# Fitting a nanobody to a Roseobacteraceae phage tail assembly protein

How do you cover a greasy surface without stranding the polar groups mixed into it? This site on a phage tail assembly protein from Roseobacteraceae combines methionines and aromatic rings with charged side chains and exposed loop backbone. Burying the nonpolar parts is generally favorable, but any polar group stripped of its water needs a new partner.

The structures and binding effects described here are all model predictions, not experimental findings.

Target sequence: MFNIIERPTFTRTVKVRVPKDDGVDEQDFKATFNAMDDDAFNGLGMMDIEGTKEFLRQAVVSLDDLTGADGKPIPYSEEIREAVFKLAYARVALMGAFHNGMMGALPGN

Starting nanobody (VHH): QLQLVESGGGLVQAGGSMRLSCAASRNTELMAVGWHRQAPGKQRELVAKIFLIDTGYADSVKGRFTISRDNTKNTVYLQMNSLKVEDTAVYYCAAFDFLTEELYWGQGTQVTVSS

Backbone model:
């Protein structure tokens, strides 16, 4: 059964490669995305870093399992979303997780 | 490195149709691919883009131009219908790789619409 009225969501583990002095540190969090439809872009976006952020603002429903420097959970908010979007390595990981989910592959497949 | 090669431009009468092709040297599924145009004395503007199944158009071409993708040929098309003299420009294919955040450009193809 296909529901044409509601845009479905899906959740993926987003694996982020954080640069370190001695290589990379692999960290993860959860992202819940909207499935793409004709209205995923509200108009013509730019093909650049700001366009990527705008795409992710529309695609991302929530980010979960985020932690601060003290190890405590940080709840999702638009402010935290924007802080994550400022990080190139996080944007790359989010785009990869979104693409993987839209192609029908599950994390770990 | 990604190479983009446009083709299909030329001279067409107003009201006519033309299809541009953008052939990529490798797979562009993880990229936004778009058509930009630059008329004489004007700034380059994005007219159509595609990422996965999502498309977007500039208001000046909406309803007349259609962007599409054939991933088996690594090719993106721009179908241009009901062409107007003001559509005269050099049309450039561009691809933005969301994973590397690099932007690639083709060499451009001239489209001339005569009245």
């Amino acid at each position: 059964m296909f529901n044409i009225i509601e845009r479905p969501t899906f959740t993926r583990t987003v694996k982020v490669r954080v640069p370190k002095d001695d290589g990379v540190d692999e960290q993860d969090f959860k992202a819940t995305f909207n499935a793409m439809d004709d209205d995923a872009f509200n108009g013509l976006g730019m093909m650049d870093i700001e366009g990527t952020k705008e795409f992710l603002r529309q695609a991302v429903v929530s980010l979960d399992d985020l932690t601060g420097a003290d190890g405590k959970p940080i709840p999702y908010s638009e402010e935290i979303r924007e802080a994550v979007f400022k990080l190139a390595y996080a944007r790359v990981a989010l785009m990869g997780a979104f693409h993987n989910g839209m192609m029908g592959a599950l994390p770990g497949n | 490195q990604l190479q983009l090669v446009e083709s299909g431009g030329g001279l067409v009468q107003a009201g006519g149709s033309m299809r541009l092709s953008c052939a990529a040297s490798r797979n562009t599924e993880l990229m936004a691919v778009g058509w930009h145009r630059q008329a004489p004395g004007k700034q380059r503007e994005l007219v159509a883009k595609i990422f996965l199944i999502d498309t977007g158009y500039a208001d000046s071409v909406k309803g007349r131009f259609t962007i599409s993708r054939d991933n088996t040929k690594n090719t993106v098309y721009l179908q241009m219908n009901s062409l107007k003299v003001e559509d005269t420009a050099v049309y450039y294919c561009a691809a933005f790789d969301f994973l590397t955040e690099e932007l690639y450009w083709g060499q451009g193809t001239q489209v001339t619409v005569s009245s």

Residues are numbered sequentially along each chain, not by an antibody scheme. Each round makes one edit to the best design so far and is judged against that design.

## Round 1: F98S

The binder's Phe98, in CDR3, rests against target Thr52 and Met95. Swapping it for serine leaves predicted affinity about the same, so phenylalanine stays.

Ser98 keeps the contact with target Thr52 and hydrogen-bonds to target Arg91, while binder Glu29 and Leu30 pick up target His99 and Met95, respectively. These gains may offset the missing ring.

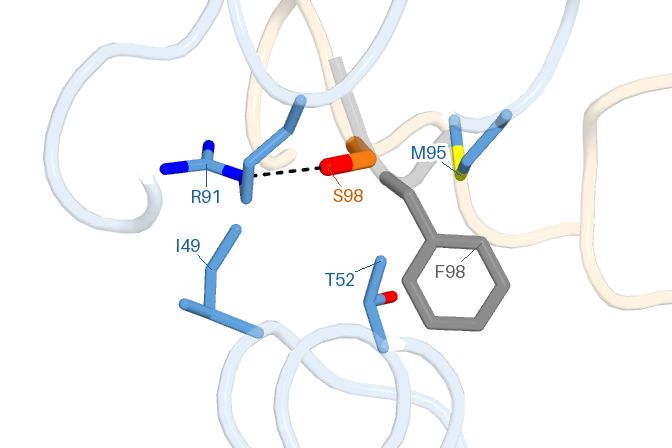
F98S near target Ile49, Thr52, Arg91 and Met95 (blue), with the old side chain gray, the new one orange and the old binder laid onto the new pose. Only one of the repeated predictions is pictured each time, with dashes for its possible hydrogen bonds; the text counts only contacts that most of the models share.

## Round 2: L103Y

Leu103 in the binder's CDR3 only grazes target Met47. With tyrosine there, predicted affinity decreases sharply, and the edit is dropped.

No reliable binding pose emerges. The larger ring may not fit, but there are no contacts to check that against.

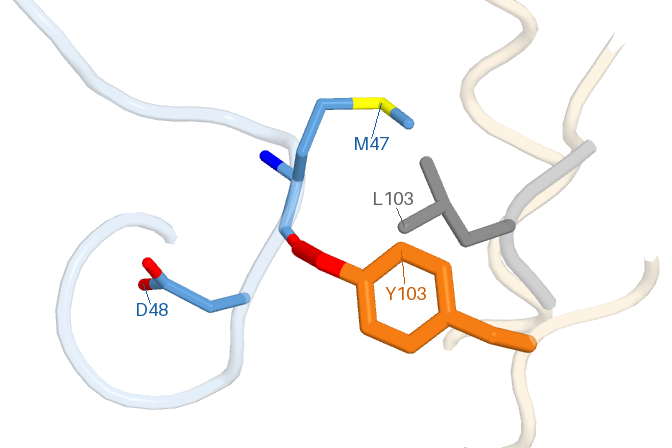
L103Y beside target Met47 and Asp48.

## Round 3: K49R

The binder's Lys49, in CDR2, lies against target Phe41 and Leu44. Replacing it with arginine is predicted to boost binding, and this becomes the best design so far.

Arg49 hydrogen-bonds to the backbone of target Phe41, Gly43 and Gly45 and leans on target Met46. Binder Ala32 also gains contact with that methionine, and binder Phe51 with the target's Phe98. Since the charge is unchanged, the likely advantage is geometry: arginine's flat guanidinium group can donate hydrogen bonds in several directions, which suits a loop lined with carbonyls.

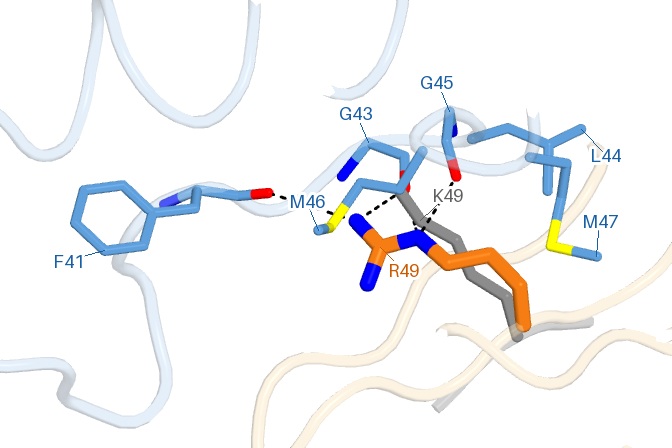
K49R with target Phe41, Gly43, Leu44, Gly45, Met46 and Met47.

## Round 4: F98L

The binder's Phe98 now touches target Met46, Thr52 and Met95. A leucine in its place is inferior by the score and is not kept.

Leu98 still reaches target Thr52 and Met95 but misses Met46. Elsewhere, contacts with target Met47 and Met36 are lost while one with Val92 appears. Leucine probably fills the space less well than the ring, without the hydrogen bonds that serine offered in the earlier Lys49 design.

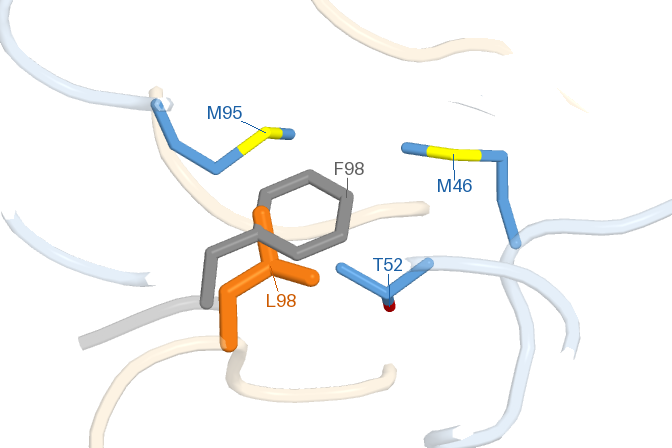
F98L among target Met46, Thr52 and Met95.

## Round 5: G34N

This edit puts asparagine at the binder's Gly34, a CDR1 residue that scarcely meets target Met47. It is predicted to diminish binding greatly, so glycine stays.

The variant cannot be placed on the target with confidence. Lack of room for a side chain is one possible cause, though only a guess.

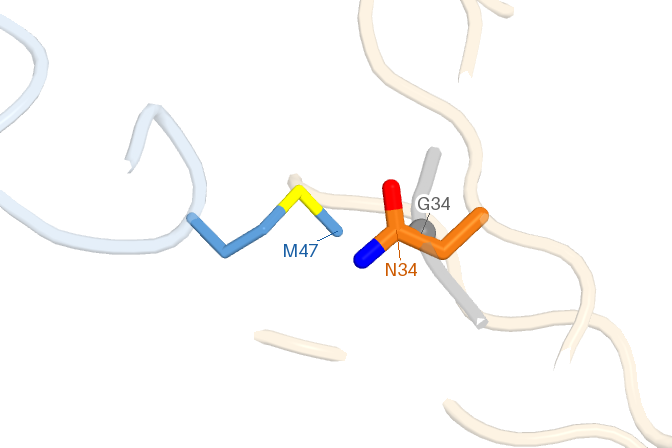
G34N next to target Met47.

## Round 6: F51M

Phe51 in the binder's CDR2 sits among target Met36, Met46, Phe55, Met95 and Phe98. When it becomes methionine, predicted affinity decreases, and the ring is retained.

Of that cluster, Met51 holds only target Phe55. Binder Arg49 also loses its hydrogen bond to target Gly45, and both it and binder Ala32 let go of target Met46. A broad, rigid ring seems to support this patch in a way that a flexible chain does not.

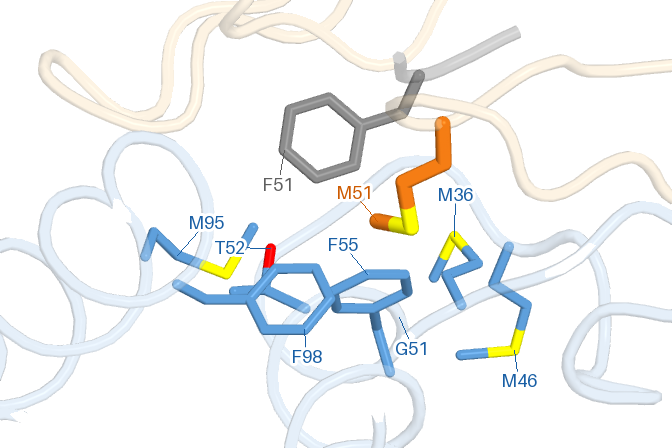
F51M with target Met36, Met46, Phe55, Met95 and Phe98.

## Round 7: E29H

The binder's Glu29, in CDR1, makes only glancing contact with target His99 and Met103. The histidine variant is far inferior by the score and is set aside.

There is no trustworthy pose to inspect, and the faint original contacts do not explain so large an effect.

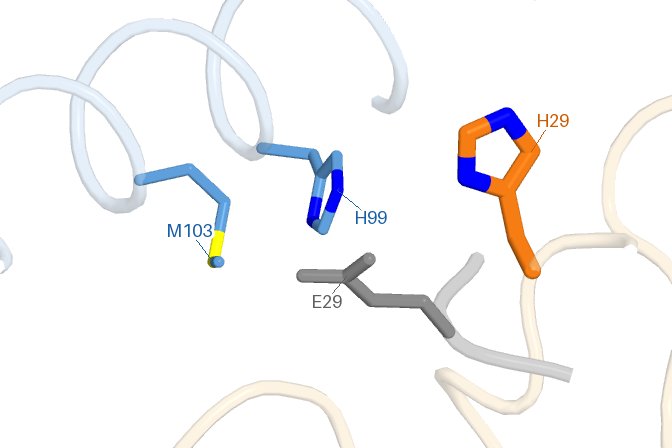
E29H near target His99 and Met103.

## Round 8: A58V

Valine replaces the binder's Ala58, a CDR2 residue just within reach of target Leu44. Predicted affinity is essentially unchanged, and alanine remains.

Val58 is just as loosely engaged, so the extra methyl groups apparently bury little.

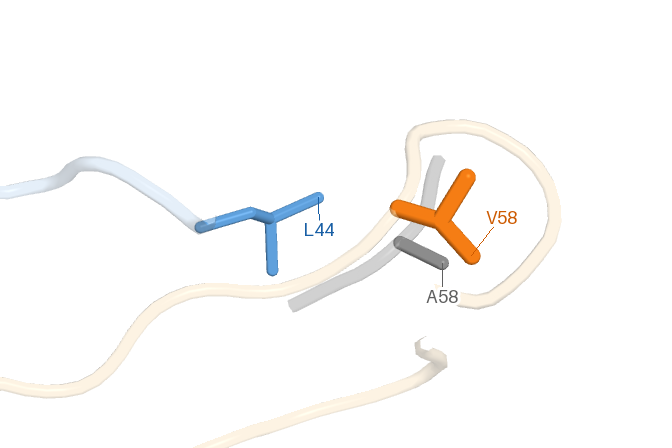
A58V beside target Leu44.

## Round 9: F98I

The binder's Phe98, still against target Met46, Thr52 and Met95, is changed to isoleucine. The edit is predicted to diminish binding and is not carried forward.

Ile98 retains only target Met95, and binder Phe51 loses touch with the target's Phe98. As with leucine, the likely problem is reduced reach with no polar interactions to compensate.

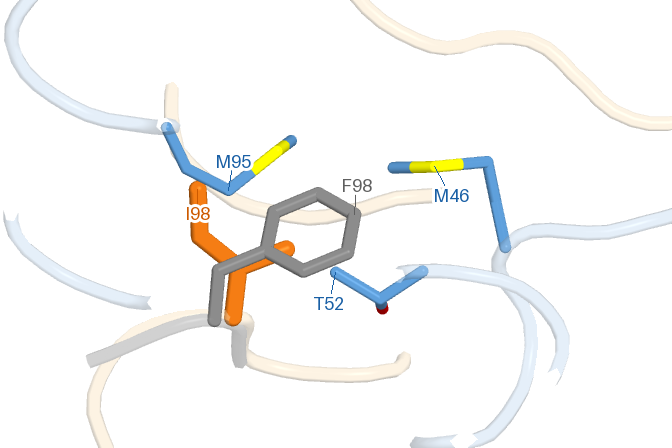
F98I with target Met46, Thr52 and Met95.

## Round 10: A32G

Ala32 in the binder's CDR1 sets its methyl group against target Met46. Trimming it to glycine gives a design that is inferior by the score, so alanine stays.

Gly32 hardly reaches target Met46 or Met47, and new contacts elsewhere with target Met47 and Val92 do not make up the difference. A small cavity or a looser backbone could account for the loss.

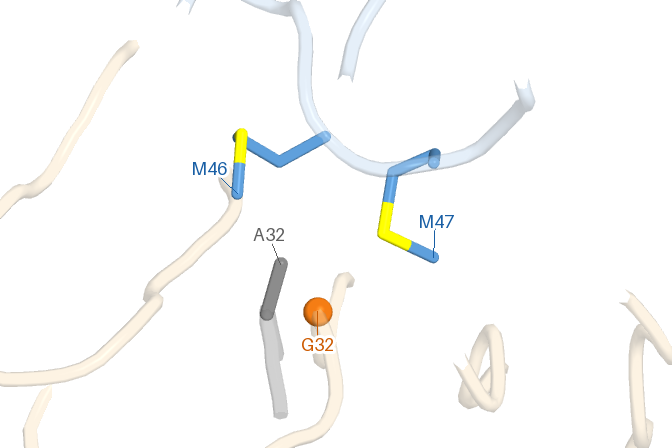
A32G next to target Met46 and Met47.

## Round 11: L52S

The binder's Leu52, in CDR2, contacts target Met36, Phe98, His99 and Met102. With serine in its place, predicted affinity increases, and L52S joins K49R in the best design so far.

Ser52 stays against target His99 and now hydrogen-bonds to it. Binder Ile53 and Asp54 leave target Met36, with Ile53 moving to target Met102, and binder Leu99 meets target Val92. A small polar residue plausibly satisfies the histidine while letting its neighbors settle, even at the cost of hydrophobic contact.

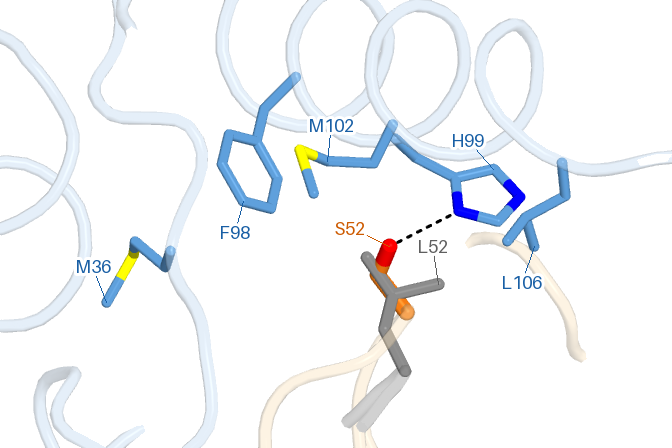
L52S among target Met36, Phe98, His99, Met102 and Leu106.

## Round 12: S52Y

The binder's new Ser52, hydrogen-bonded to target His99, is exchanged for tyrosine. Predicted affinity decreases, and serine is kept.

Tyr52 also hydrogen-bonds to target His99 and extends to Met103, but the recently gained contacts with target Met102 and Val92 disappear. The hydrogen bond alone therefore looks insufficient. Taken together, leucine, serine and tyrosine suggest that small size matters here.

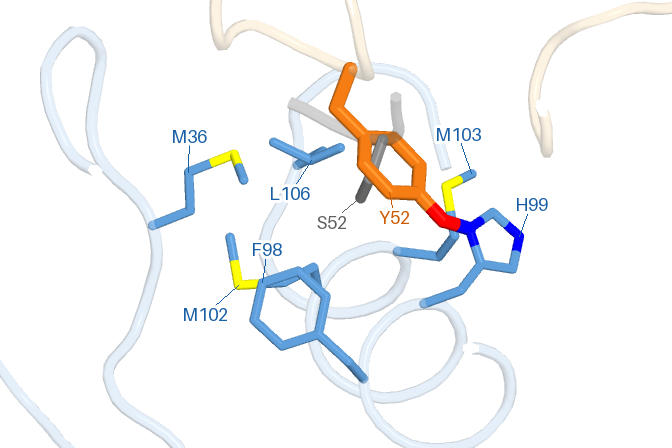
S52Y with target Met36, Phe98, His99, Met102, Met103 and Leu106.

## Round 13: A94V

Ala94, at the base of the binder's CDR3, brushes target Met47. Valine here is about level by the score and is not adopted.

Val94 makes fuller contact with the methionine, but that extra packing brings no evident benefit.

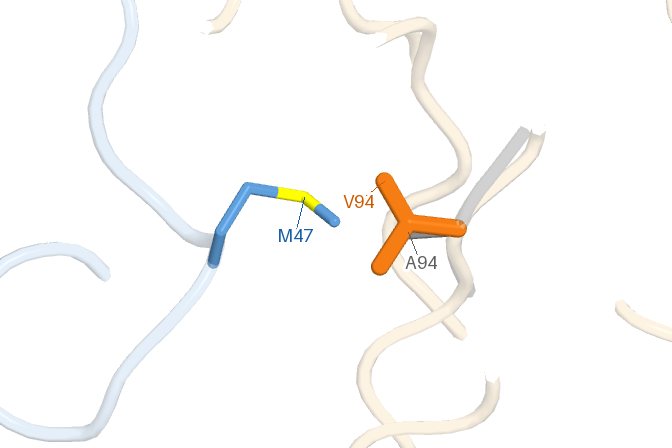
A94V beside target Met47.

## Round 14: T55A

The binder's Thr55, in CDR2, lies at the fringe of target Phe41 and Asn42. Shortening it to alanine has no clear effect on predicted binding, so threonine remains.

Ala55 keeps a marginal contact with target Asn42. The threonine side chain probably contributes little in this design.

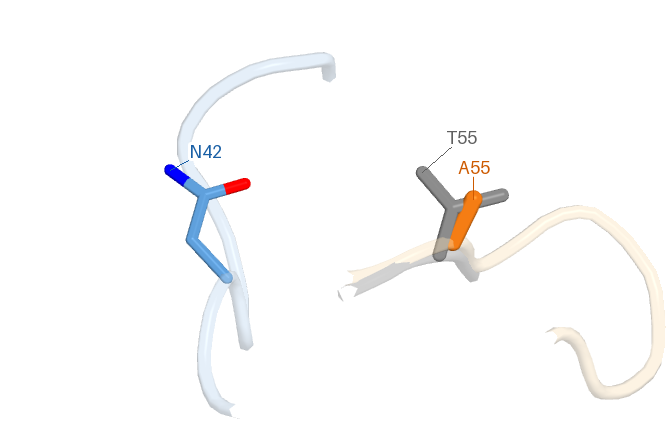
T55A near target Asn42.

## Round 15: L99E

Leu99 in the binder's CDR3 rests on target Val92. The glutamate variant is superior by the score, and L99E is carried forward with K49R and L52S.

Glu99 touches the same valine and no new interaction appears, so the contacts do not explain the gain. A carboxylate might suit a partly exposed position or feel the charge of target Arg91, but both ideas are speculation.

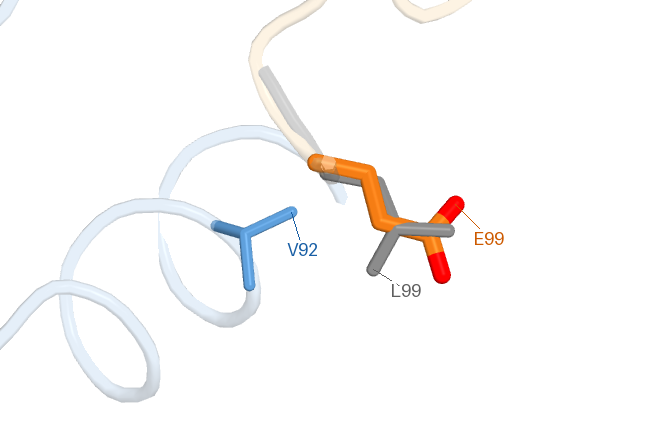
L99E next to target Val92.

## Round 16: A32M

The binder's Ala32, which contacts target Met46, is lengthened to methionine. Predicted affinity holds roughly steady, and alanine is retained.

Met32 lies against target Met47, as binder Ala94 and Leu103 now do. Meanwhile, binder Arg49 and Phe51 lose target Met46, and the arginine's hydrogen bond to target Gly45 goes. This looks like an even trade between neighboring parts of the loop.

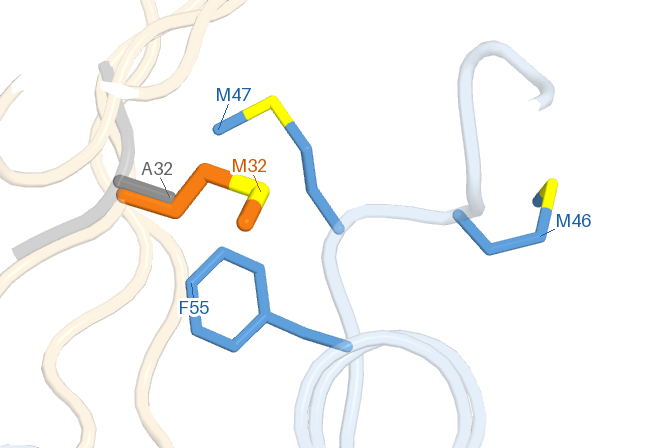
A32M with target Met46, Met47 and Phe55.

## Round 17: V33T

Val33 in the binder's CDR1 has minimal contact with target Met47. Threonine is predicted neither to boost nor to diminish binding appreciably, so valine stays.

Thr33 has a similar shape and is equally peripheral, which probably explains the indifference.

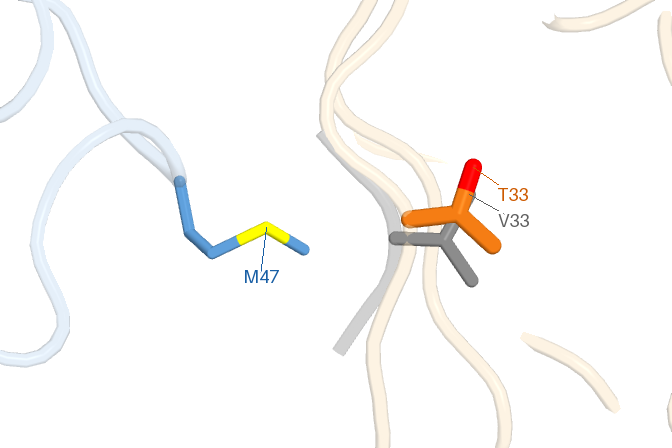
V33T near target Met47.

## Round 18: F96W

The binder's Phe96, in CDR3, spans target Met47, Asp48 and Ile49. Enlarging it to tryptophan gives a comparable design by the score, and the edit is left out.

Trp96 keeps those partners and adds a hydrogen bond to target Thr52, while CDR1 gains contact with target His99. However, binder Ala32 and Arg49 lose target Met46, and binder Leu46 loses target Met47. The gains and losses may simply cancel.

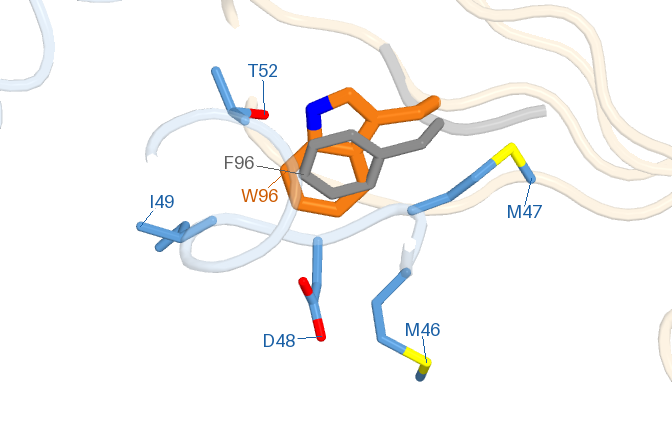
F96W among target Met46, Met47, Asp48, Ile49 and Thr52.

## The final design: K49R+L52S+L99E

The best design overall is K49R+L52S+L99E. It is far superior to the start by the score, although its predicted interface carries only moderate confidence.

Final sequence: QLQLVESGGGLVQAGGSMRLSCAASRNTELMAVGWHRQAPGKQRELVARIFSIDTGYADSVKGRFTISRDNTKNTVYLQMNSLKVEDTAVYYCAAFDFETEELYWGQGTQVTVSS

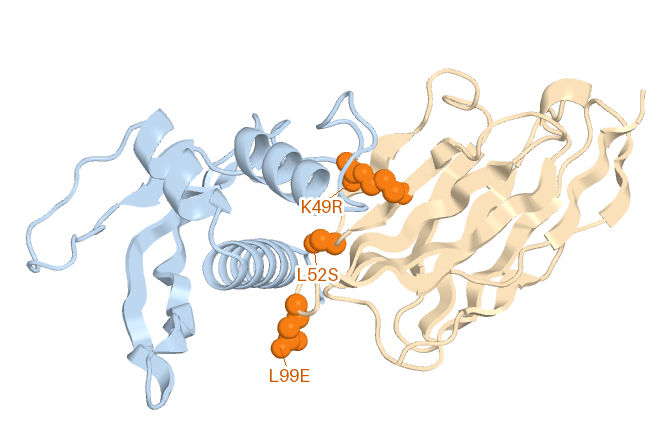
The whole final complex, with the target pale blue, the binder pale orange and the side chains that differ from the start as orange spheres.

## What this target wants from a binder

The predictions favor an aromatic center. Binder Phe51 sits among target Met46, Phe55, Met95, Phe98 and His99, binder Phe98 covers target Met46, Thr52 and Met95, and binder Phe96 lies along target Met47 to Ile49. Tryptophan is tolerated at binder position 96. Aliphatic replacements are disfavored at 51 and 98, although serine at 98 breaks even in the starting design.

Around that center, they favor well-placed polar groups on the binder: arginine at 49 for the target's loop backbone, a small hydrogen-bonding residue at 52 for target His99, and glutamate over leucine at 99. In the final model, binder Glu29 also hydrogen-bonds to target His99, and binder Glu101 forms a salt bridge with target Arg91.

The predictions argue against bulk at binder position 52 and against removing the side chain at 32. Lightly engaged positions also need care. A58V, A94V, T55A and V33T change little, but E29H, G34N and L103Y cause the largest predicted losses, so the models favor keeping the binder's Glu29, Gly34 and Leu103.